# Mutating a nanobody against a Serratia marcescens glycosyltransferase

The target was a glycosyltransferase from Serratia marcescens, possibly a single domain of it.

Target sequence: MAAVATPGHVYPMLAIARHLIAQGHQVRVMTGALFRERAEAAGANFVPFDAQVDFDYRHLEEHFPARAALPPGNAQMALALKDFFAAPIPLLDRQLRAAIAAEKTDLLMVENCFYGVLPLLQSAERPPVFGIGVTPLSYSSRDAIFYGPRIPPALLPKALTREQLVDEETRVLLDEVQQSFDTALVQAGGRALDRPFTDALIGGCERFLQLATTALEYERDLPSGVRFVGPLRSGCLP

Starting nanobody, numbered sequentially rather than by an antibody scheme: QVQLQESGGGLVQAGGSLRLSCAASGNIFSINSMGWYRQAPGKEREFVAAITSNGRAYYADSVKGRFTISRDNAKNTVYLQMNSLKPEDTAVYYCASNIRLYWGQGTQVTVSS

All structures and effects on binding described here were computed, not measured.

## CDR2 and CDR3 around target K82 and D83

Round 1 made T52I in the nanobody's CDR2, where threonine lay against target K82. The mutation was predicted to diminish binding sharply, and the starting design remained the baseline. No reliable complex emerged. Isoleucine keeps threonine's branching but replaces its hydroxyl with a larger nonpolar group, which may have fitted poorly beside the lysine.

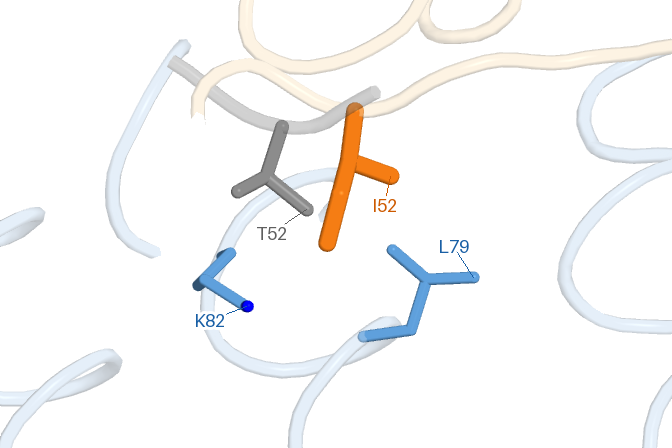
T52I near target L79 and K82, with the old side chain gray, the new one orange and target residues blue. Each close-up shows one of several predicted models, with close polar atoms joined by dashes; the text follows the consensus of the predictions, so the two can differ.

Round 2 tested I99P in CDR3, where isoleucine rested on target D83. This variant outperformed the baseline in silico and replaced it. Proline sat against target F64, while neighbouring binder N98 gained packing with F64 and D83 and a hydrogen bond to D83. Binder R100 lost its contact with target Q52 and its bonds to the A51 and D54 backbone. Proline restricts the backbone, so it probably reshaped the loop to N98's advantage.

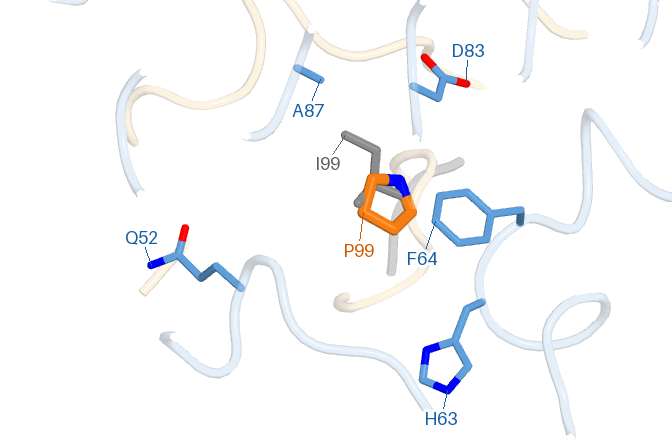
I99P with target Q52, H63, F64 and D83.

Round 3 combined R56K/Y58S in CDR2. R56 formed a salt bridge with target E176 and lay along L173, close to the like charge of K82; Y58 touched target L70. Predicted binding fell steeply, and the nanobody could not be placed with confidence. Shorter side chains may have weakened both the charge pairing and the nonpolar cover, but this round did not separate them.

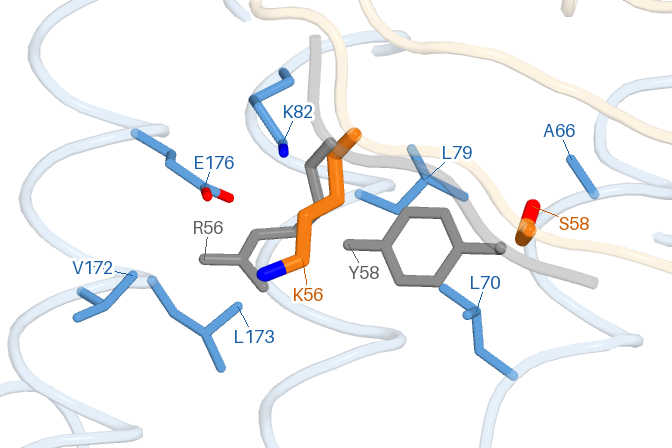
R56K/Y58S with target L70, K82, L173 and E176.

## Target D83 and the surrounding loop contacts

Round 4 introduced S33I/N98M. Both original residues hydrogen-bonded to target D83, and N98 also met target F64. The pair underperformed badly in silico, yielding no dependable binding geometry. Neither new side chain can donate a hydrogen bond, so the aspartate may have been left covered without enough polar partners.

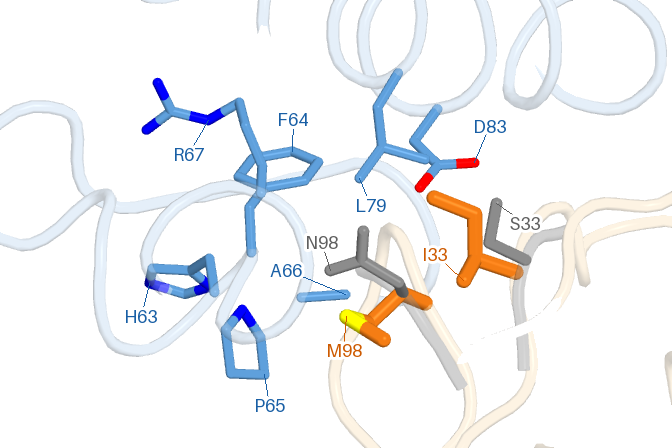
S33I/N98M overlaid on the baseline pose, near target F64, L79 and D83.

In round 5, N98R/P99L changed the adjacent CDR3 residues touching target F64, including the asparagine bonded to target D83. A large drop in binding was predicted. The variant's placement was uncertain, leaving no contacts to interpret. Arginine could in principle pair with aspartate, but its bulk, or the loss of proline's constraint, may have disturbed the loop.

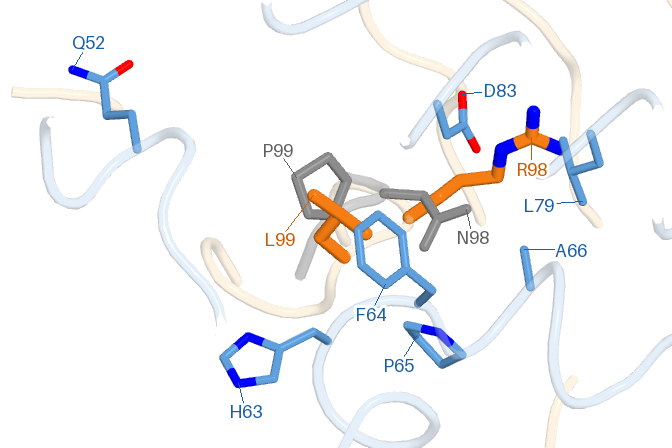
N98R/P99L superimposed on the baseline pose, with target H63, F64 and D83.

Round 6 paired N54Y/L101H. In CDR2, N54 hydrogen-bonded to target K82, Q179 and S180 and touched E176; in CDR3, L101 lay against target Q52. The design underperformed the baseline by a wide margin in silico and gave no trustworthy complex. Tyrosine seemed unlikely to reproduce the compact amide's bonding network, although histidine could also have contributed.

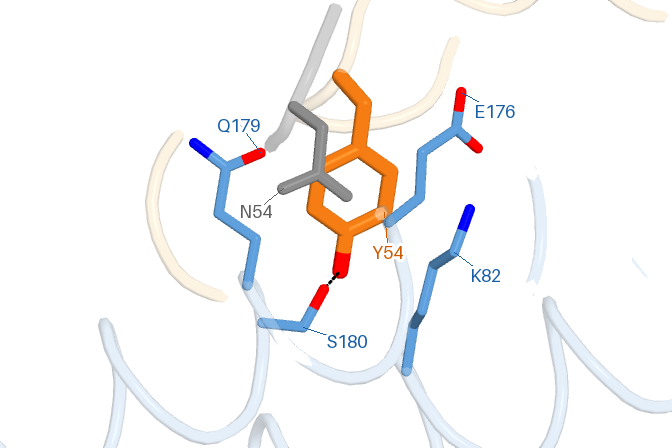
N54Y among target K82, E176, Q179 and S180.

Round 7 tried L101M/Y102I at the end of CDR3, where both residues contacted target Q52. Predicted binding was essentially unchanged, and the mutations were not kept. Methionine lay against target H63 and P65, while isoleucine found no stable partner. Binder P99 gained contact with target D83, but N98 lost its hydrogen bond there, and binder R100 traded target E62 and P65 for Q52. Gains and losses apparently cancelled.

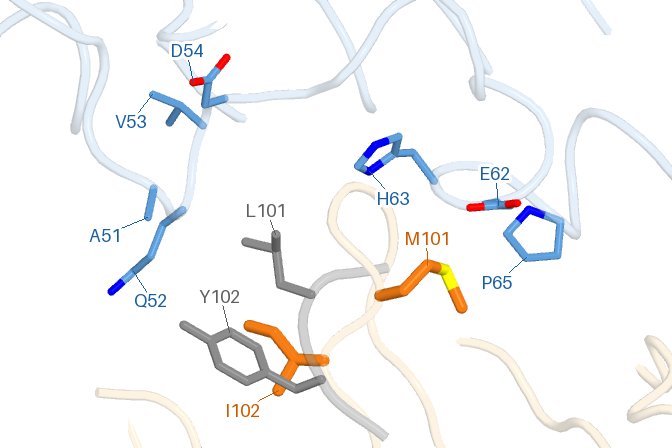
L101M/Y102I with target Q52, E62, H63 and P65.

Round 8 made N98G alone, removing the side chain that touched target F64 and bonded to D83. This was predicted to diminish binding. Glycine kept no lasting contact with the target, supporting the idea that the asparagine's packing and hydrogen bond were useful. Added loop flexibility may have been a further cost.

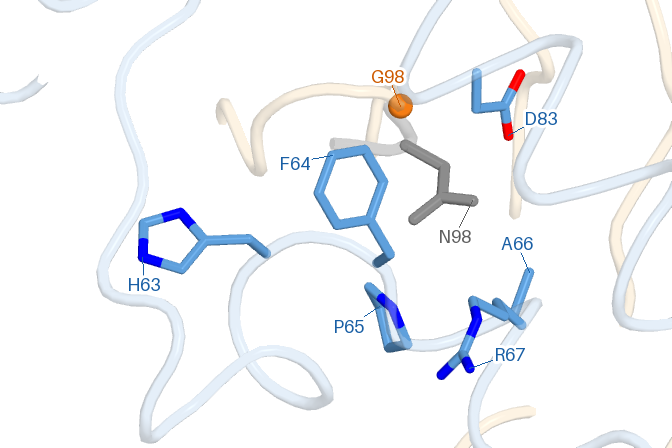
N98G beside target F64, P65 and D83.

## The helical face and its edges

Round 9 tested Y58F, deleting only the hydroxyl from the CDR2 ring that met target L70. The variant fell far short of the baseline in silico, and no convincing bound arrangement was found. The contacts did not explain this, since no hydrogen bond from that hydroxyl to the target had been identified.

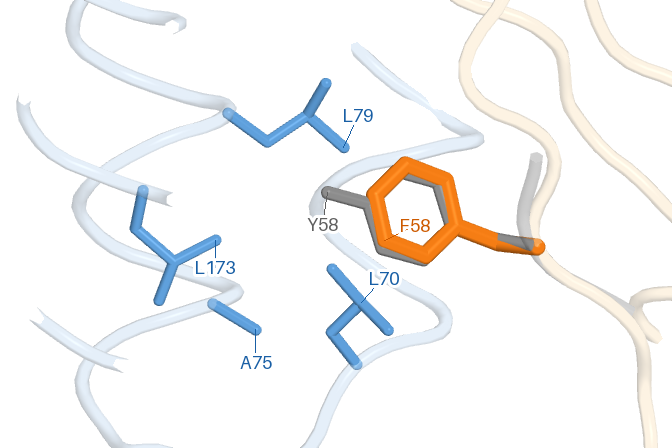
Y58F with target L70, A75, L79 and L173.

Round 10 brought I31L/L101R. In CDR1, I31 nestled among target A87, P90, A184 and Q187, while L101 touched target Q52. Together the mutations were predicted to boost binding, and they joined I99P in the baseline. Leucine kept the old contacts and also reached target T183. Arginine stayed against target Q52 and added hydrogen bonds to the backbone of A51, Q52 and D54. Leucine's different branching may have suited the helical patch, and arginine's long, donor-rich side chain suits exposed carbonyls. Either could have supplied the gain.

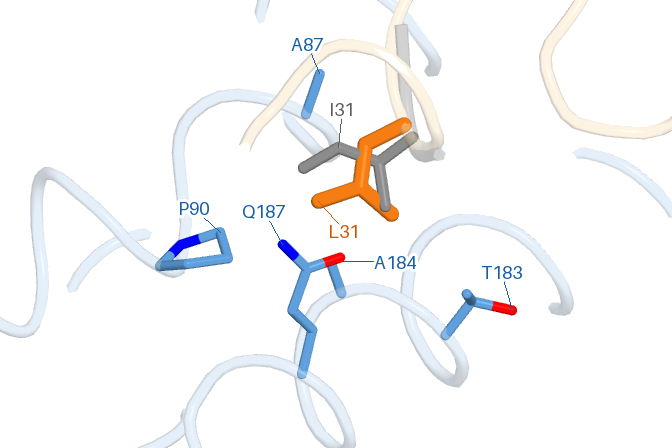
I31L with target A87, P90, T183, A184 and Q187.

Round 11 examined S53Y/N98D. S53 only grazed target S180, whereas N98 touched target F64 and hydrogen-bonded to D83. Modelled binding diminished greatly. Tyrosine reached target T183, and the new aspartate still met F64, but its negative charge now lay near D83 without the hydrogen bond. Binder Y58 gained target L79, while binder L31 lost T183, and Y37 and R101 lost bonds to the target backbone at A66 and Q52, respectively. Repulsion between the aspartates was a plausible cause, though the tyrosine may also have crowded L31.

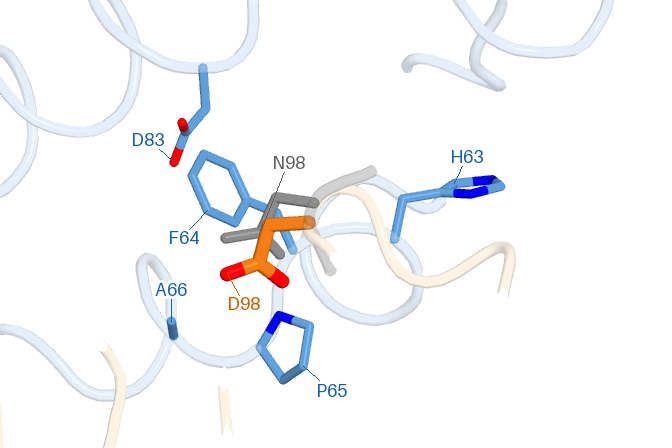
N98D near target F64 and D83.

Round 12 made T52Q/S53Y, changing the threonine against target K82 and the serine at the fringe of target S180. The variant heavily underperformed in silico, with no credible pose. Both mutations add bulk, and together with rounds 1 and 11 they suggested that this stretch of CDR2 had little spare room.

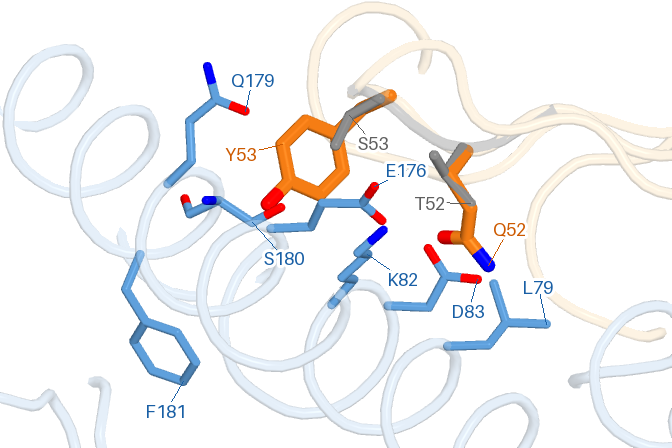
T52Q/S53Y laid onto the baseline pose, with target K82, E176, Q179 and S180.

Round 13 restored two starting residues through L31I/P99I. L31 had occupied the patch around target A87 and T183, and P99 had rested on target F64. The reversal was predicted to diminish binding severely. I31 retained the patch except for target A184, but I99 merely brushed target Q52. Binder N98 lost target F64, and binder N54 and R56 each lost a contact with target E176. This agreed with round 2 in suggesting that position 99 helped seat N98, although L31I may have shared the cost.

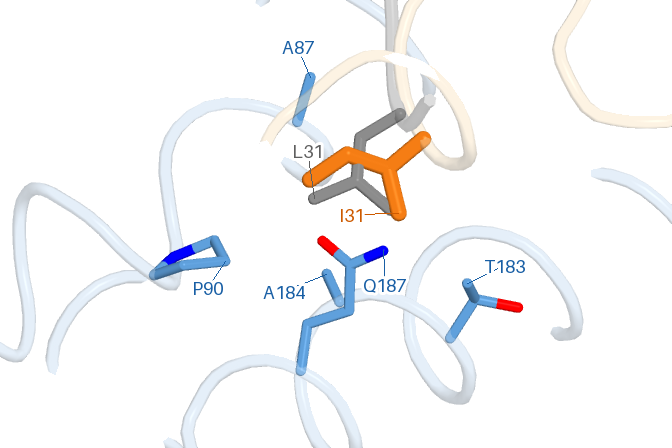
L31I with target A87, P90, T183, A184 and Q187.

Round 14 isolated R56K, at the arginine that lay across target L173 and formed a salt bridge with E176. Despite conserving the charge, it markedly underperformed the baseline in silico. Lysine made only glancing contact with target K82, L173 and E176. Nearby, binder N54 lost its packing on E176 and its hydrogen bonds to K82 and S180. Arginine's reach and broad, flat tip probably helped hold the whole CDR2 turn against the helix.

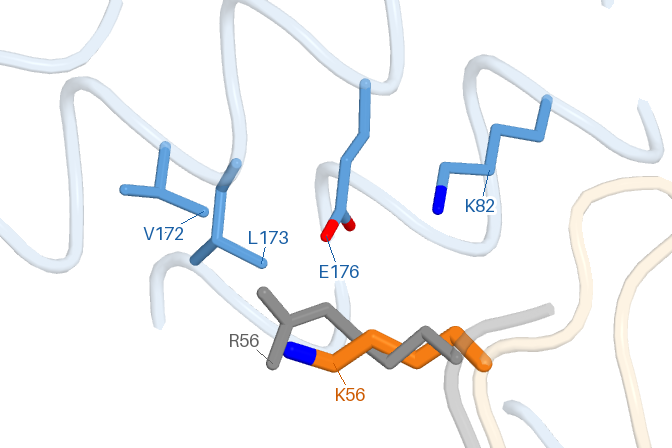
R56K with target K82, V172, L173 and E176.

## CDR3 along target Q52 to P65

Round 15 applied P99A/R100T. P99 touched target F64, while R100 lay against target P65 and hydrogen-bonded to the backbone of E62 and H63. The pair was predicted to diminish binding. Alanine only skimmed target H63 and F64, and threonine scarcely reached H63. Binder R101 lost its hold on target A51 and Q52 and met H63, while binder W103 picked up target P65. Those additions apparently could not make up for a more loosely seated loop.

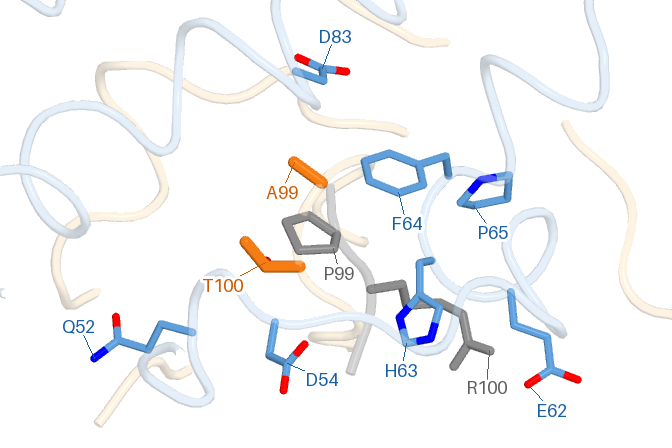
P99A/R100T with target E62, H63, F64 and P65.

Round 16 combined T52I/R100W, replacing the threonine beside target K82 and the arginine that engaged target E62, H63 and P65. In silico it underperformed by a long way, and its position on the target was unresolved. T52I had been similarly damaging alone in round 1, so little could be concluded about tryptophan at position 100.

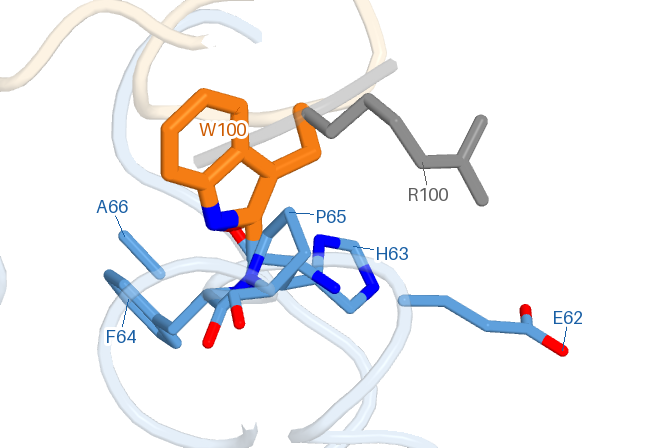
R100W near target E62, H63, F64 and P65.

Round 17 tested I28T/P99W. In CDR1, I28 had only marginal contact with target Q52, and in CDR3, P99 sat against target F64. These mutations were predicted to boost binding and entered the baseline. T28 remained peripheral, just reaching target A87. W99 settled among target Q52, V53, F55, F64, F84 and P88, and its backbone hydrogen-bonded to H63.

Elsewhere, binder Y37 gained a bond to the target P65 backbone, binder S53 bonded to target S180, and binder R101 reached target H59. Binder T52 lost target K82, and R100 lost its bonds to target E62 and H63. Filling an aromatic-rich pocket with the large indole ring was the likeliest source of the gain, but P99W was never tested alone.

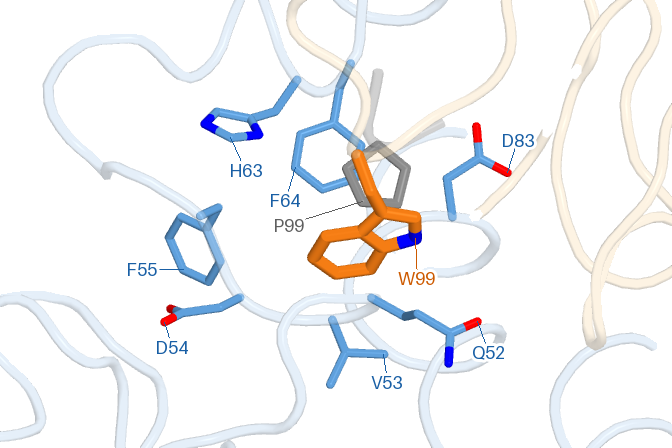
P99W with target Q52, V53, F55, H63 and F64.

## The whole interface

The best design came from round 17 and carried I28T/I31L/I99W/L101R relative to the starting nanobody. It far outperformed that start in silico, and its interface was predicted with confidence.

Final sequence: QVQLQESGGGLVQAGGSLRLSCAASGNTFSLNSMGWYRQAPGKEREFVAAITSNGRAYYADSVKGRFTISRDNAKNTVYLQMNSLKPEDTAVYYCASNWRRYWGQGTQVTVSS

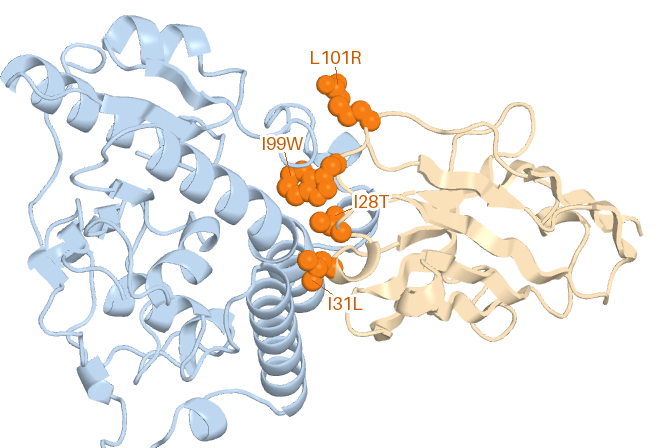
The final complex, with the target pale blue, the nanobody pale orange and the side chains that differ from the start as orange spheres.

In CDR3, the predictions favored a residue at binder position 99 that engaged target F64. Proline improved on isoleucine, and the best design used tryptophan to reach target F55 and F84 as well. That design also had arginine at 101, which in the final complex formed salt bridges with target D56 and E62. Around target D83, the preference was for small, neutral hydrogen-bond donors, binder S33 and N98. Every variant replacing N98 underperformed, though only glycine was tested alone.

In CDR2, the predictions favored keeping the original residues: compact T52 and S53, the N54 amide for target K82, Q179 and S180, arginine at 56 for target E176, and tyrosine at 58 against target L70 and A75. In CDR1, the best design placed leucine at 31 in the patch around target A87, P90 and A184. Binder S30 bonded to target Q187, and framework Y37 and F47 covered target P65, A66 and A69, but these positions were never varied.

The predictions argued against added bulk at binder positions 52 to 54, acidic or nonpolar side chains facing target D83, and trimming positions 99 and 100 together, although much of that evidence came from paired mutations. They also argued against assuming that a conservative swap is harmless: R56K and Y58F each caused a large predicted loss of binding on its own.